Designing a minibinder against cytidine deaminase

The target is a cytidine deaminase from Eubacteriales, an enzyme that converts cytidine to uridine.

Target sequence: MTPEELIAAARKAQNNSYSPYSQFKVGAALLTDGGNIYTGVNVENASFGLTVCAERVAIFNAISNGEKDFSAIAITGDHKGYTYPCGACLQVLAEFSPQIKILLTDENDNYQEYYLKDLLPQLFSLENQEVNI

The starting binder, a helical protein of 71 residues: SLPRRETVQYLKMRMEFLLRLGVSVATVKRIIPQVEARARELRNQGYSDLEIKARVIEYIDELVAEALANH

This is the structural model for those sequences.
């Protein structure tokens, strides 16, 4: 399985995104150590707290099918520039595969390769932010 | 109130969108006080929570567009 093949799986899955609120389609393709691929897309909800990101959908899909060990995840988006995982997705990835390779892609499927530890300094959690409106 | 909670949820969704596109944490965090100030201003003018939600959502979209334009 090449990086390009994994990215293509994520990009194809992206078309199934349900993202009417953000208009931002995200695809993910998770590669298991056994060579299986599980995909995910963001599935938004009018109550934002119920939205599930593409990466988490892919992970939950794989876990539900009995998979335990993951080697790489590719992330695609439909906007210009690279699409980065959010802090929640990094936390969930760390739970199952802290050594996982992450392929960030741009709109032309160019990619950058990171390990999870390389992205940890960029973590920011919105769940704990107080906003007084 | 439900409109206030929905507005906060929308703001967090739009901030996450910017972070996922690589906008810096510092830039994204600066959006919060601007939105809070706008909501407070509208409340002081006597707008209901529902009216504030509609106007603040429009303002959040403007701030998001500005952040993307400068990115």
């Amino acid at each position: 399985m090449t990086p390009e093949e994994l990215i293509a799986a994520a990009r194809k899955a992206q078309n199934n995104s349900y993202s009417p609120y953000s208009q931002f389609k995200v695809g993910a393709a998770l590669l298991t150590d056994g060579g299986n691929i599980y995909t995910g897309v963001n599935v938004e909800n009018a109550s934002f707290g119920l939205t599930v990101c593409a990466e988490r959908v892919a992970i939950f899909n794989a876990i539900s099918n009995g998979e335990k060990d993951f080697s790489a995840i590719a992330i695609t988006g439909d906007h210009k520039g690279y699409t980065y995982p959010c802090g929640a997705c990094l936390q969930v990835l760390a739970e199952f595969s802290p050594q996982i390779k992450i392929l960030l892609t741009d709109e032309n499927d160019n990619y950058q390769e990171y390990y999870l530890k390389d992205l940890l300094p960029q973590l920011f959690s919105l769940e704990n932010q107080e906003v007084n409106i | 109130s439900l409109p206030r909670r929905e507005t906060v949820q929308y703001l967090k969704m739009r901030m996450e969108f910017l972070l996922r596109l690589g906008v810096s944490v510092a830039t994204v965090k600066r959006i919060i006080p601007q939105v809070e100030a706008r909501a407070r201003e509208l409340r002081n003018q006597g707008y209901s929570d529902l009216e504030i939600k509609a106007r603040v959502i429009e303002y959040i979209d403007e701030l998001v567009a500005e952040a993307l334009a400068n990115h």

The site is mostly loops. On the target, Tyr21, Phe24, Phe48 and His79 offer rings to pack against, Glu55 supplies a negative charge, and the C-terminal stretch presents hydrophobic Phe124, Leu126, Val131 and Ile133. The binder meets these with its first two helices.

All structures and effects on binding here are computed estimates, not measurements. Each trial is compared with the parent, meaning the best design so far.

Trial 1. Arg20→Lys with Lys29→Ile in the binder is expected to lower affinity sharply. In the parent, Arg20 on helix 1 forms a salt bridge with target Glu55 and hydrogen-bonds to the backbone of target Tyr84, while Lys29 on helix 2 rests against target Phe124. The variant cannot be placed reliably. Losing arginine's reach and broad hydrogen-bonding group is a plausible cause, though Ile29 may contribute.

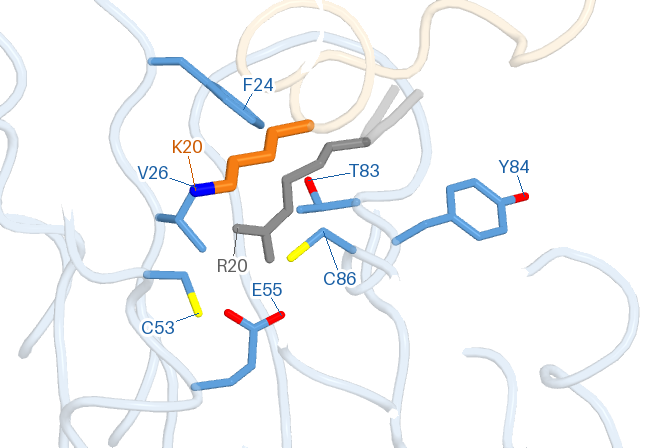
Arg20→Lys overlaid on the parent's pose near target Glu55 and Tyr84, with the old side chain gray, the new one orange and target residues blue. Each close-up shows one of several predicted models, with close polar atoms joined by dashes; the discussion ignores those that don't recur across predictions.

Trial 2. Arg4→Glu with Met15→Trp is expected to weaken the complex greatly. Both lie on helix 1, where Arg4 only grazes target Ile133 and Met15 lies against target Leu126. No convincing binding mode emerges. A rigid indole may not fit where flexible methionine does, but the charge reversal could also matter.

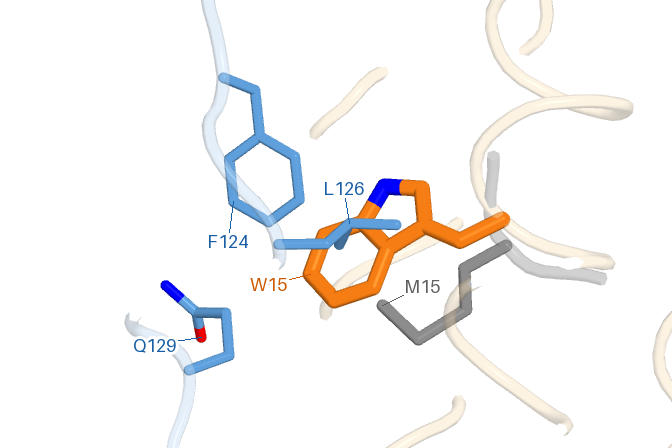
Met15→Trp overlaid on the parent's pose, beside target Phe124, Leu126 and Gln129.

Trial 3. Predicted binding for the Met13→Leu, Glu16→Gln variant is far weaker than for the parent. Midway along helix 1, Met13 touches target Tyr21, Ser22 and Phe48, and Glu16 touches target Cys86. The variant's position is uncertain, so I cannot tell whether the shorter, branched leucine or the lost charge is responsible.

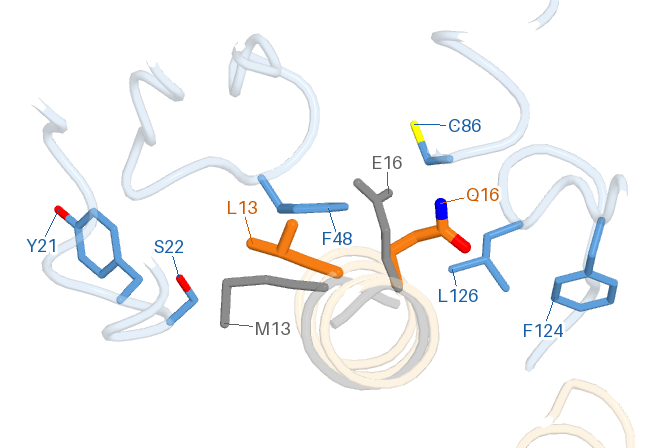
Met13→Leu and Glu16→Gln overlaid on the parent's pose, near target Tyr21, Phe48 and Cys86.

Trial 4. Phe17→Tyr with Glu36→Val is expected to leave affinity about the same. The ring at 17 keeps target Phe24 but loses target His79. On helix 2, valine gives up glutamate's hydrogen bond to the backbone of target Asn132. Either these contacts are dispensable or the two effects offset each other, and the parent stays.

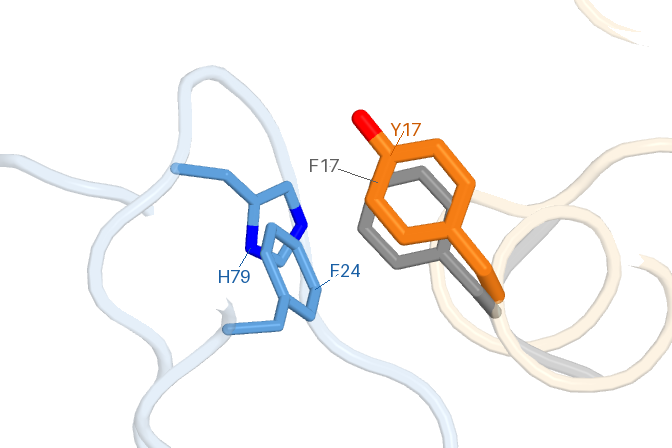
Phe17→Tyr beside target Phe24 and His79.

Trial 5. Gln9→Trp with Ile32→Trp is expected to destabilize the complex severely. Gln9 on helix 1 sits against target Phe48, and Ile32 on helix 2 against target Val131. With both tryptophans there is no dependable placement, perhaps because at least one position lacks room for so large a ring.

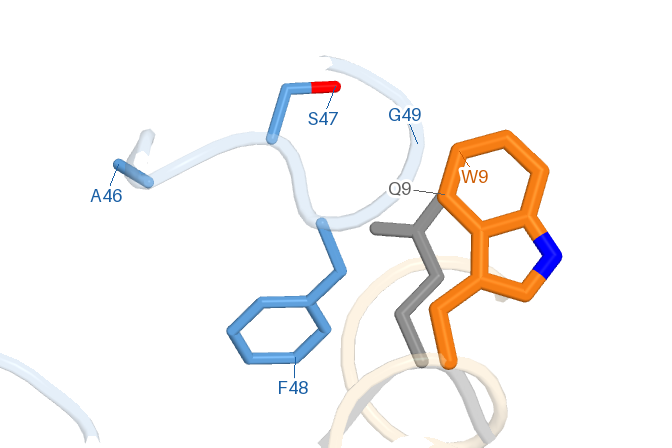
Gln9→Trp beside the target loop from Ala46 to Gly49.

Trial 6. Modelled binding for the Phe17→Tyr, Leu21→Met variant is stronger than for the parent. Both positions keep their packing against target Phe24 and His79, and Tyr17 adds a hydrogen bond to that histidine. Tyrosine makes no such bond in trial 4, so the flexible methionine, one turn along, may help it settle. Both substitutions are carried forward.

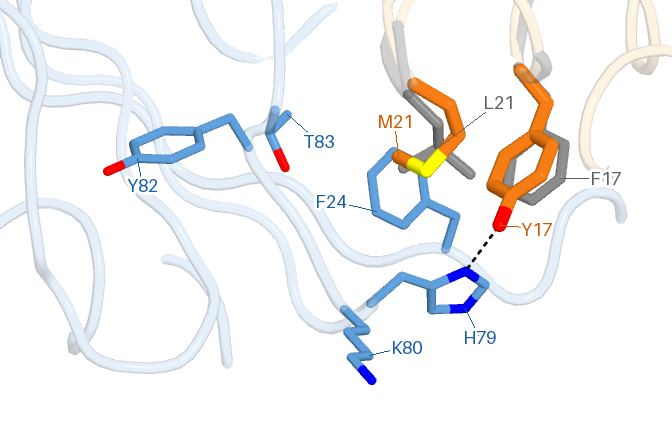
Leu21→Met and Phe17→Tyr with target Phe24, His79 and Tyr82.

Trial 7. Arg20→Tyr, Glu36→Tyr and Arg43→Met together are expected to lower affinity drastically. Tyrosine cannot reproduce the salt bridge from Arg20 to target Glu55, which seems the likeliest cost. However, Glu36 also bonds to target Asn132 in the parent, and Arg43 brushes target Ile133. The modelled complex is too uncertain to separate these effects.

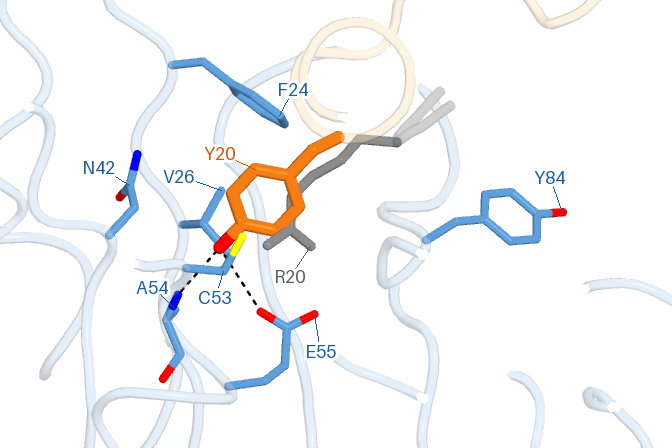
Arg20→Tyr among target Phe24, Val26, Glu55 and Tyr84.

Trial 8. Glu16→Asp with Leu19→Phe is expected to weaken the complex greatly. In this parent, Glu16 reaches target Phe48, Cys86 and Leu126, while Leu19 meets target Phe124. The variant finds no clear seat. Aspartate keeps the charge but may be too short to pack, and phenylalanine may crowd the target's ring.

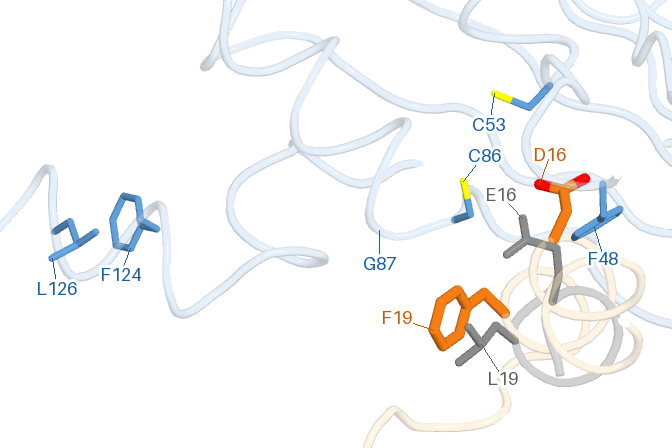
Glu16→Asp and Leu19→Phe near target Phe48, Cys86, Phe124 and Leu126.

Trial 9. Predicted binding for the Gln9→Asn, Leu11→Phe variant is stronger than for the parent. The shorter amide at 9 preserves the hydrogen bond to the backbone of target Phe48. Phe11 spans target Val131 and Ile133, where leucine reaches only the former. That wider hydrophobic coverage may explain the gain, even though Val8 loses target Val131 and Met21 loses target His79. Both substitutions are kept.

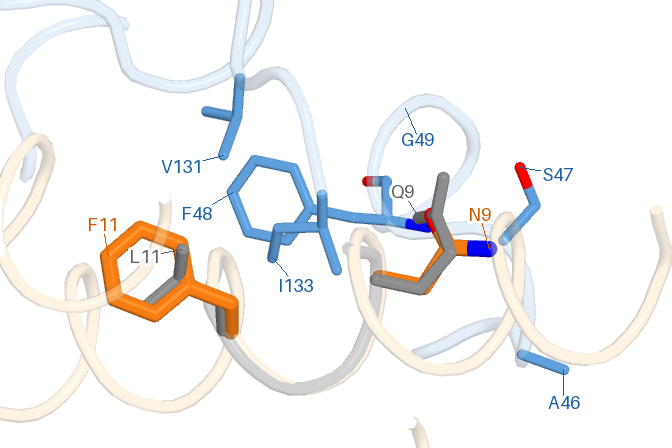
Gln9→Asn and Leu11→Phe with target Ser47, Phe48, Val131 and Ile133.

Trial 10. Lys12→Ile, Glu16→Lys and Met21→Ala are together expected to lower affinity steeply. Lys12 donates hydrogen bonds to the target backbone at Leu126 and Gln129, which an isoleucine side chain cannot do. The other changes reverse the charge beside target Cys86 and trim a side chain lying on target Phe24. Any of these could explain why the variant has no reliable placement.

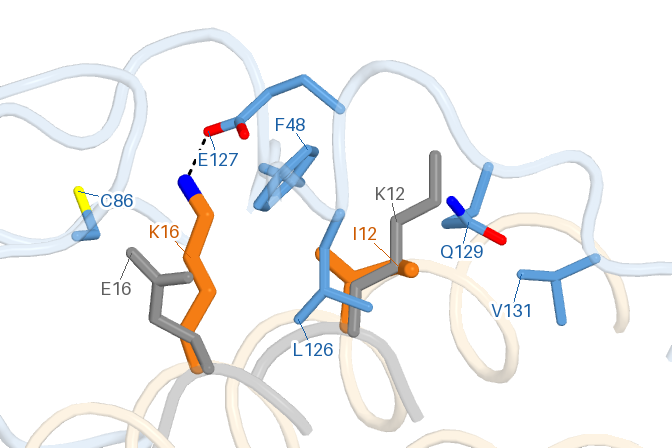
Lys12→Ile and Glu16→Lys near target Phe48, Cys86, Leu126 and Gln129.

Trial 11. Asn9→Gln with Tyr17→Phe, restoring two starting residues, is expected to weaken the complex greatly. Gln9 makes the same contacts as asparagine. Phe17 keeps its packing but lacks the hydroxyl that bonds to target His79, and Met21 regains contact with that histidine. The missing bond is the visible loss, though the contacts hardly account for so large a drop.

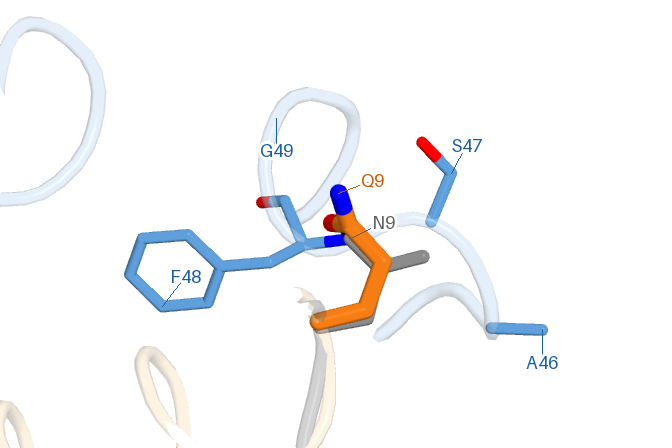
Asn9→Gln beside target Ala46, Ser47 and Phe48.

Trial 12. Computed binding for the Phe11→Tyr, Arg43→Ile variant is far weaker than for the parent. Phe11 covers target Val131 and Ile133, whereas Arg43 only skims the latter. A hydroxyl could be costly against that nonpolar surface, and branched isoleucine could unsettle helix 2. Without a trustworthy model of the complex, both remain guesses.

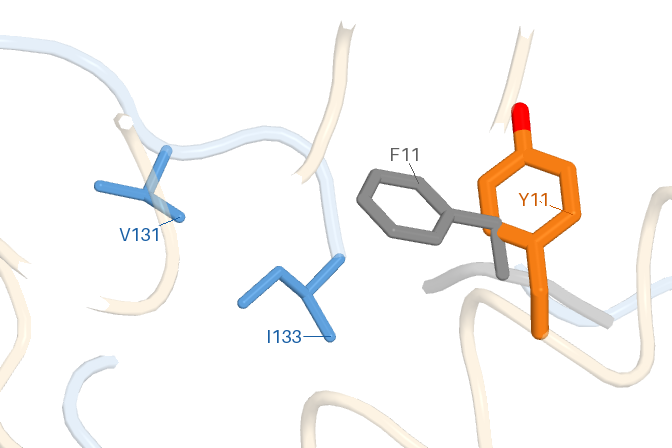
Phe11→Tyr beside target Val131 and Ile133.

Trial 13. Met13→Phe, Glu16→Gln and Leu50→Glu together are expected to raise affinity. Met13 touches target Tyr21 and Ser22; phenylalanine instead meets target Tyr21, Glu44 and Phe48, an aromatic setting that plausibly suits a ring. Gln16 retains only target Phe48, position 50 on helix 3 makes no lasting contact either way, and Val28 gains target Phe124. All three substitutions are carried forward. Since Gln16 is tolerated here, Leu13 becomes the likelier culprit in trial 3.

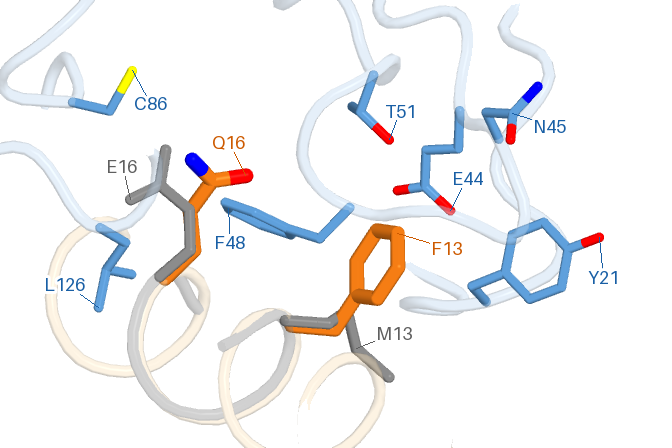
Met13→Phe and Glu16→Gln with target Tyr21, Glu44, Phe48 and Cys86.

Trial 14. Arg4→Ile, Arg20→Lys and Arg43→Leu are together expected to weaken the complex severely. Lys20 keeps the bonds to target Glu55 and Tyr84 but loses target Val26. Ile4 and Leu43 both leave target Ile133, costing the hydrogen bond from Arg43. The binder shifts, with Thr7 losing target Ile133 and Lys12 losing target Leu126. Preserving the salt bridge is apparently not enough when all three arginines go.

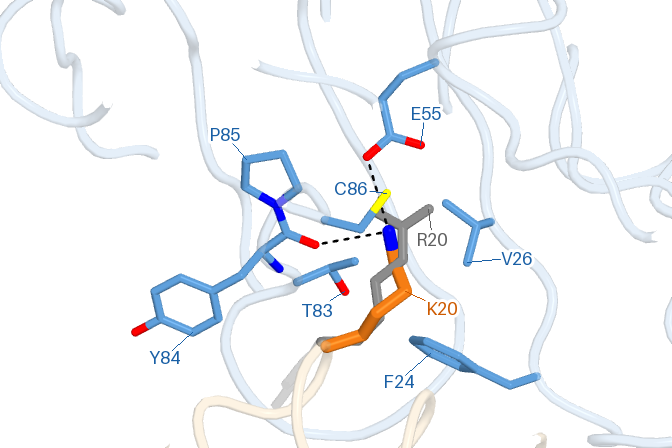
Arg20→Lys among target Phe24, Val26, Glu55 and Tyr84.

Trial 15. Predicted binding for the Phe11→Leu, Phe13→Met variant is much weaker than for the parent. Leu11 falls short of target Ile133, and Met13 trades target Glu44 and Phe48 for target Ser22. Val8 and Asn9 pick up some packing, while Val28 leaves target Phe124. This supports the value of the two rings without apportioning it between them.

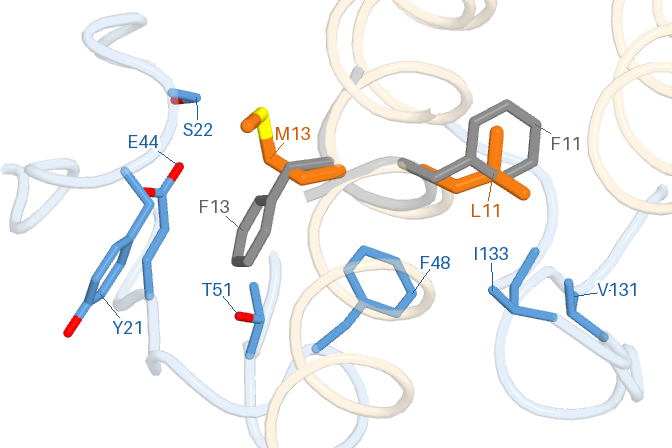
Phe13→Met and Phe11→Leu with target Tyr21, Phe48, Val131 and Ile133.

Trial 16. Glu6→Gln with Phe13→Met is expected to lower affinity sharply. Position 6 has no persistent target contact in either form, so this comes close to testing Phe13 alone. Methionine holds only target Phe48, Asn9 loses its hydrogen bonds to the target backbone at Ala46 and Phe48, and Val28 again leaves target Phe124. The ring probably helps seat other binder residues as well as packing in its own right.

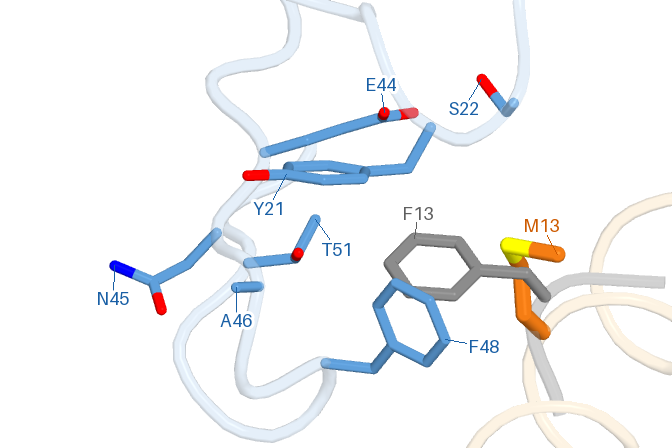
Phe13→Met near target Tyr21, Glu44, Ala46 and Phe48.

Trial 17. Val8→Ile with Phe13→Tyr is expected to leave the complex about as stable as before. Ile8 meets target Ile133 just as valine does. Tyr13 keeps the ring's contacts and adds hydrogen bonds to target Thr51 and the backbone of target Asn45. These may merely repay the cost of taking a hydroxyl out of water, or offset the packing that Lys12 loses on target Leu126 and Val28 on target Phe124. The parent stays.

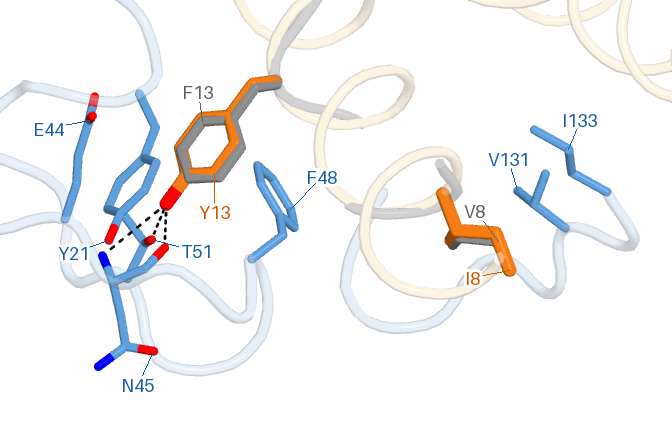
Phe13→Tyr and Val8→Ile with target Tyr21, Asn45, Thr51 and Ile133.

Trial 18. Modelled binding for the Arg4→Ile, Thr7→Tyr, Tyr17→Thr variant is far weaker than for the parent. Position 4 remains marginal, and Tyr7 gains a hydrogen bond to the backbone of target Ile133. The small Thr17, however, scarcely reaches target Phe24 and loses target His79 entirely. Removing that ring and its hydrogen bond is the most plausible cause.

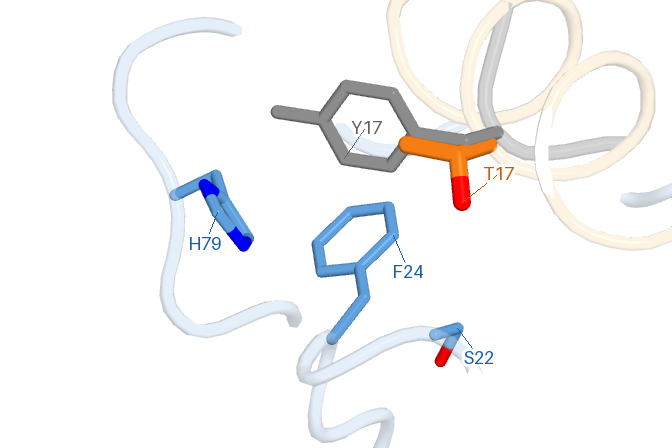
Tyr17→Thr beside target Ser22, Phe24 and His79.

The best design overall comes from trial 13: SLPRRETVNYFKFRMQYLLRMGVSVATVKRIIPQVEARARELRNQGYSDEEIKARVIEYIDELVAEALANH

It carries Gln9→Asn, Leu11→Phe, Met13→Phe, Glu16→Gln, Phe17→Tyr, Leu21→Met and Leu50→Glu. Its interface is modelled with confidence, and it is predicted to bind far better than the starting design.

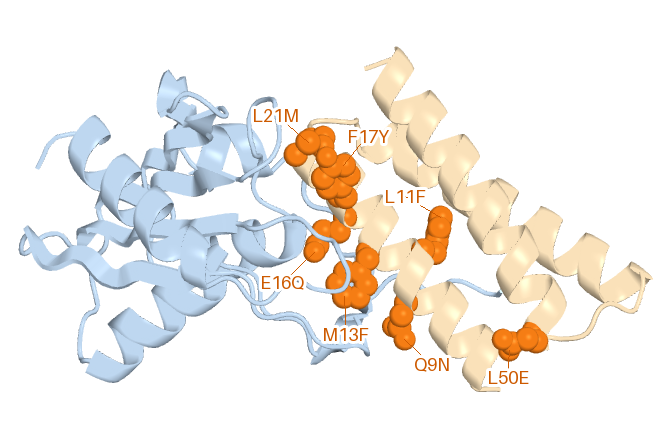
The final complex, with the target pale blue, the binder pale orange and side chains that differ from the start as orange spheres.

Against this target, the predictions favor a binder whose first helix carries most of the interface through three aromatic side chains. Phe11 covers target Val131 and Ile133, phenylalanine or tyrosine at 13 meets target Tyr21 and Phe48, and Tyr17 lies on target Phe24 while bonding to target His79, with Met21 alongside. Position 13 has the cleanest evidence, although no substitution is tested alone.

The favored polar residues largely address the target's backbone: Asn9 at target Ala46 and Phe48, Lys12 at target Leu126 and Gln129, and Arg20 at target Tyr84, where it also pairs with target Glu55. Position 16 accepts glutamate or glutamine. Helix 2 adds packing along the target's C-terminal stretch, ending with the bond from Arg43 to target Ile133.

The predictions disfavor combinations that replace Lys12 or Arg20, remove the aromatic rings, put tyrosine at 11, shorten or reverse the acid at 16, or introduce bulky rings at 9, 15, 19 or 32. They also suggest that an extra hydrogen bond need not help when packing elsewhere is lost.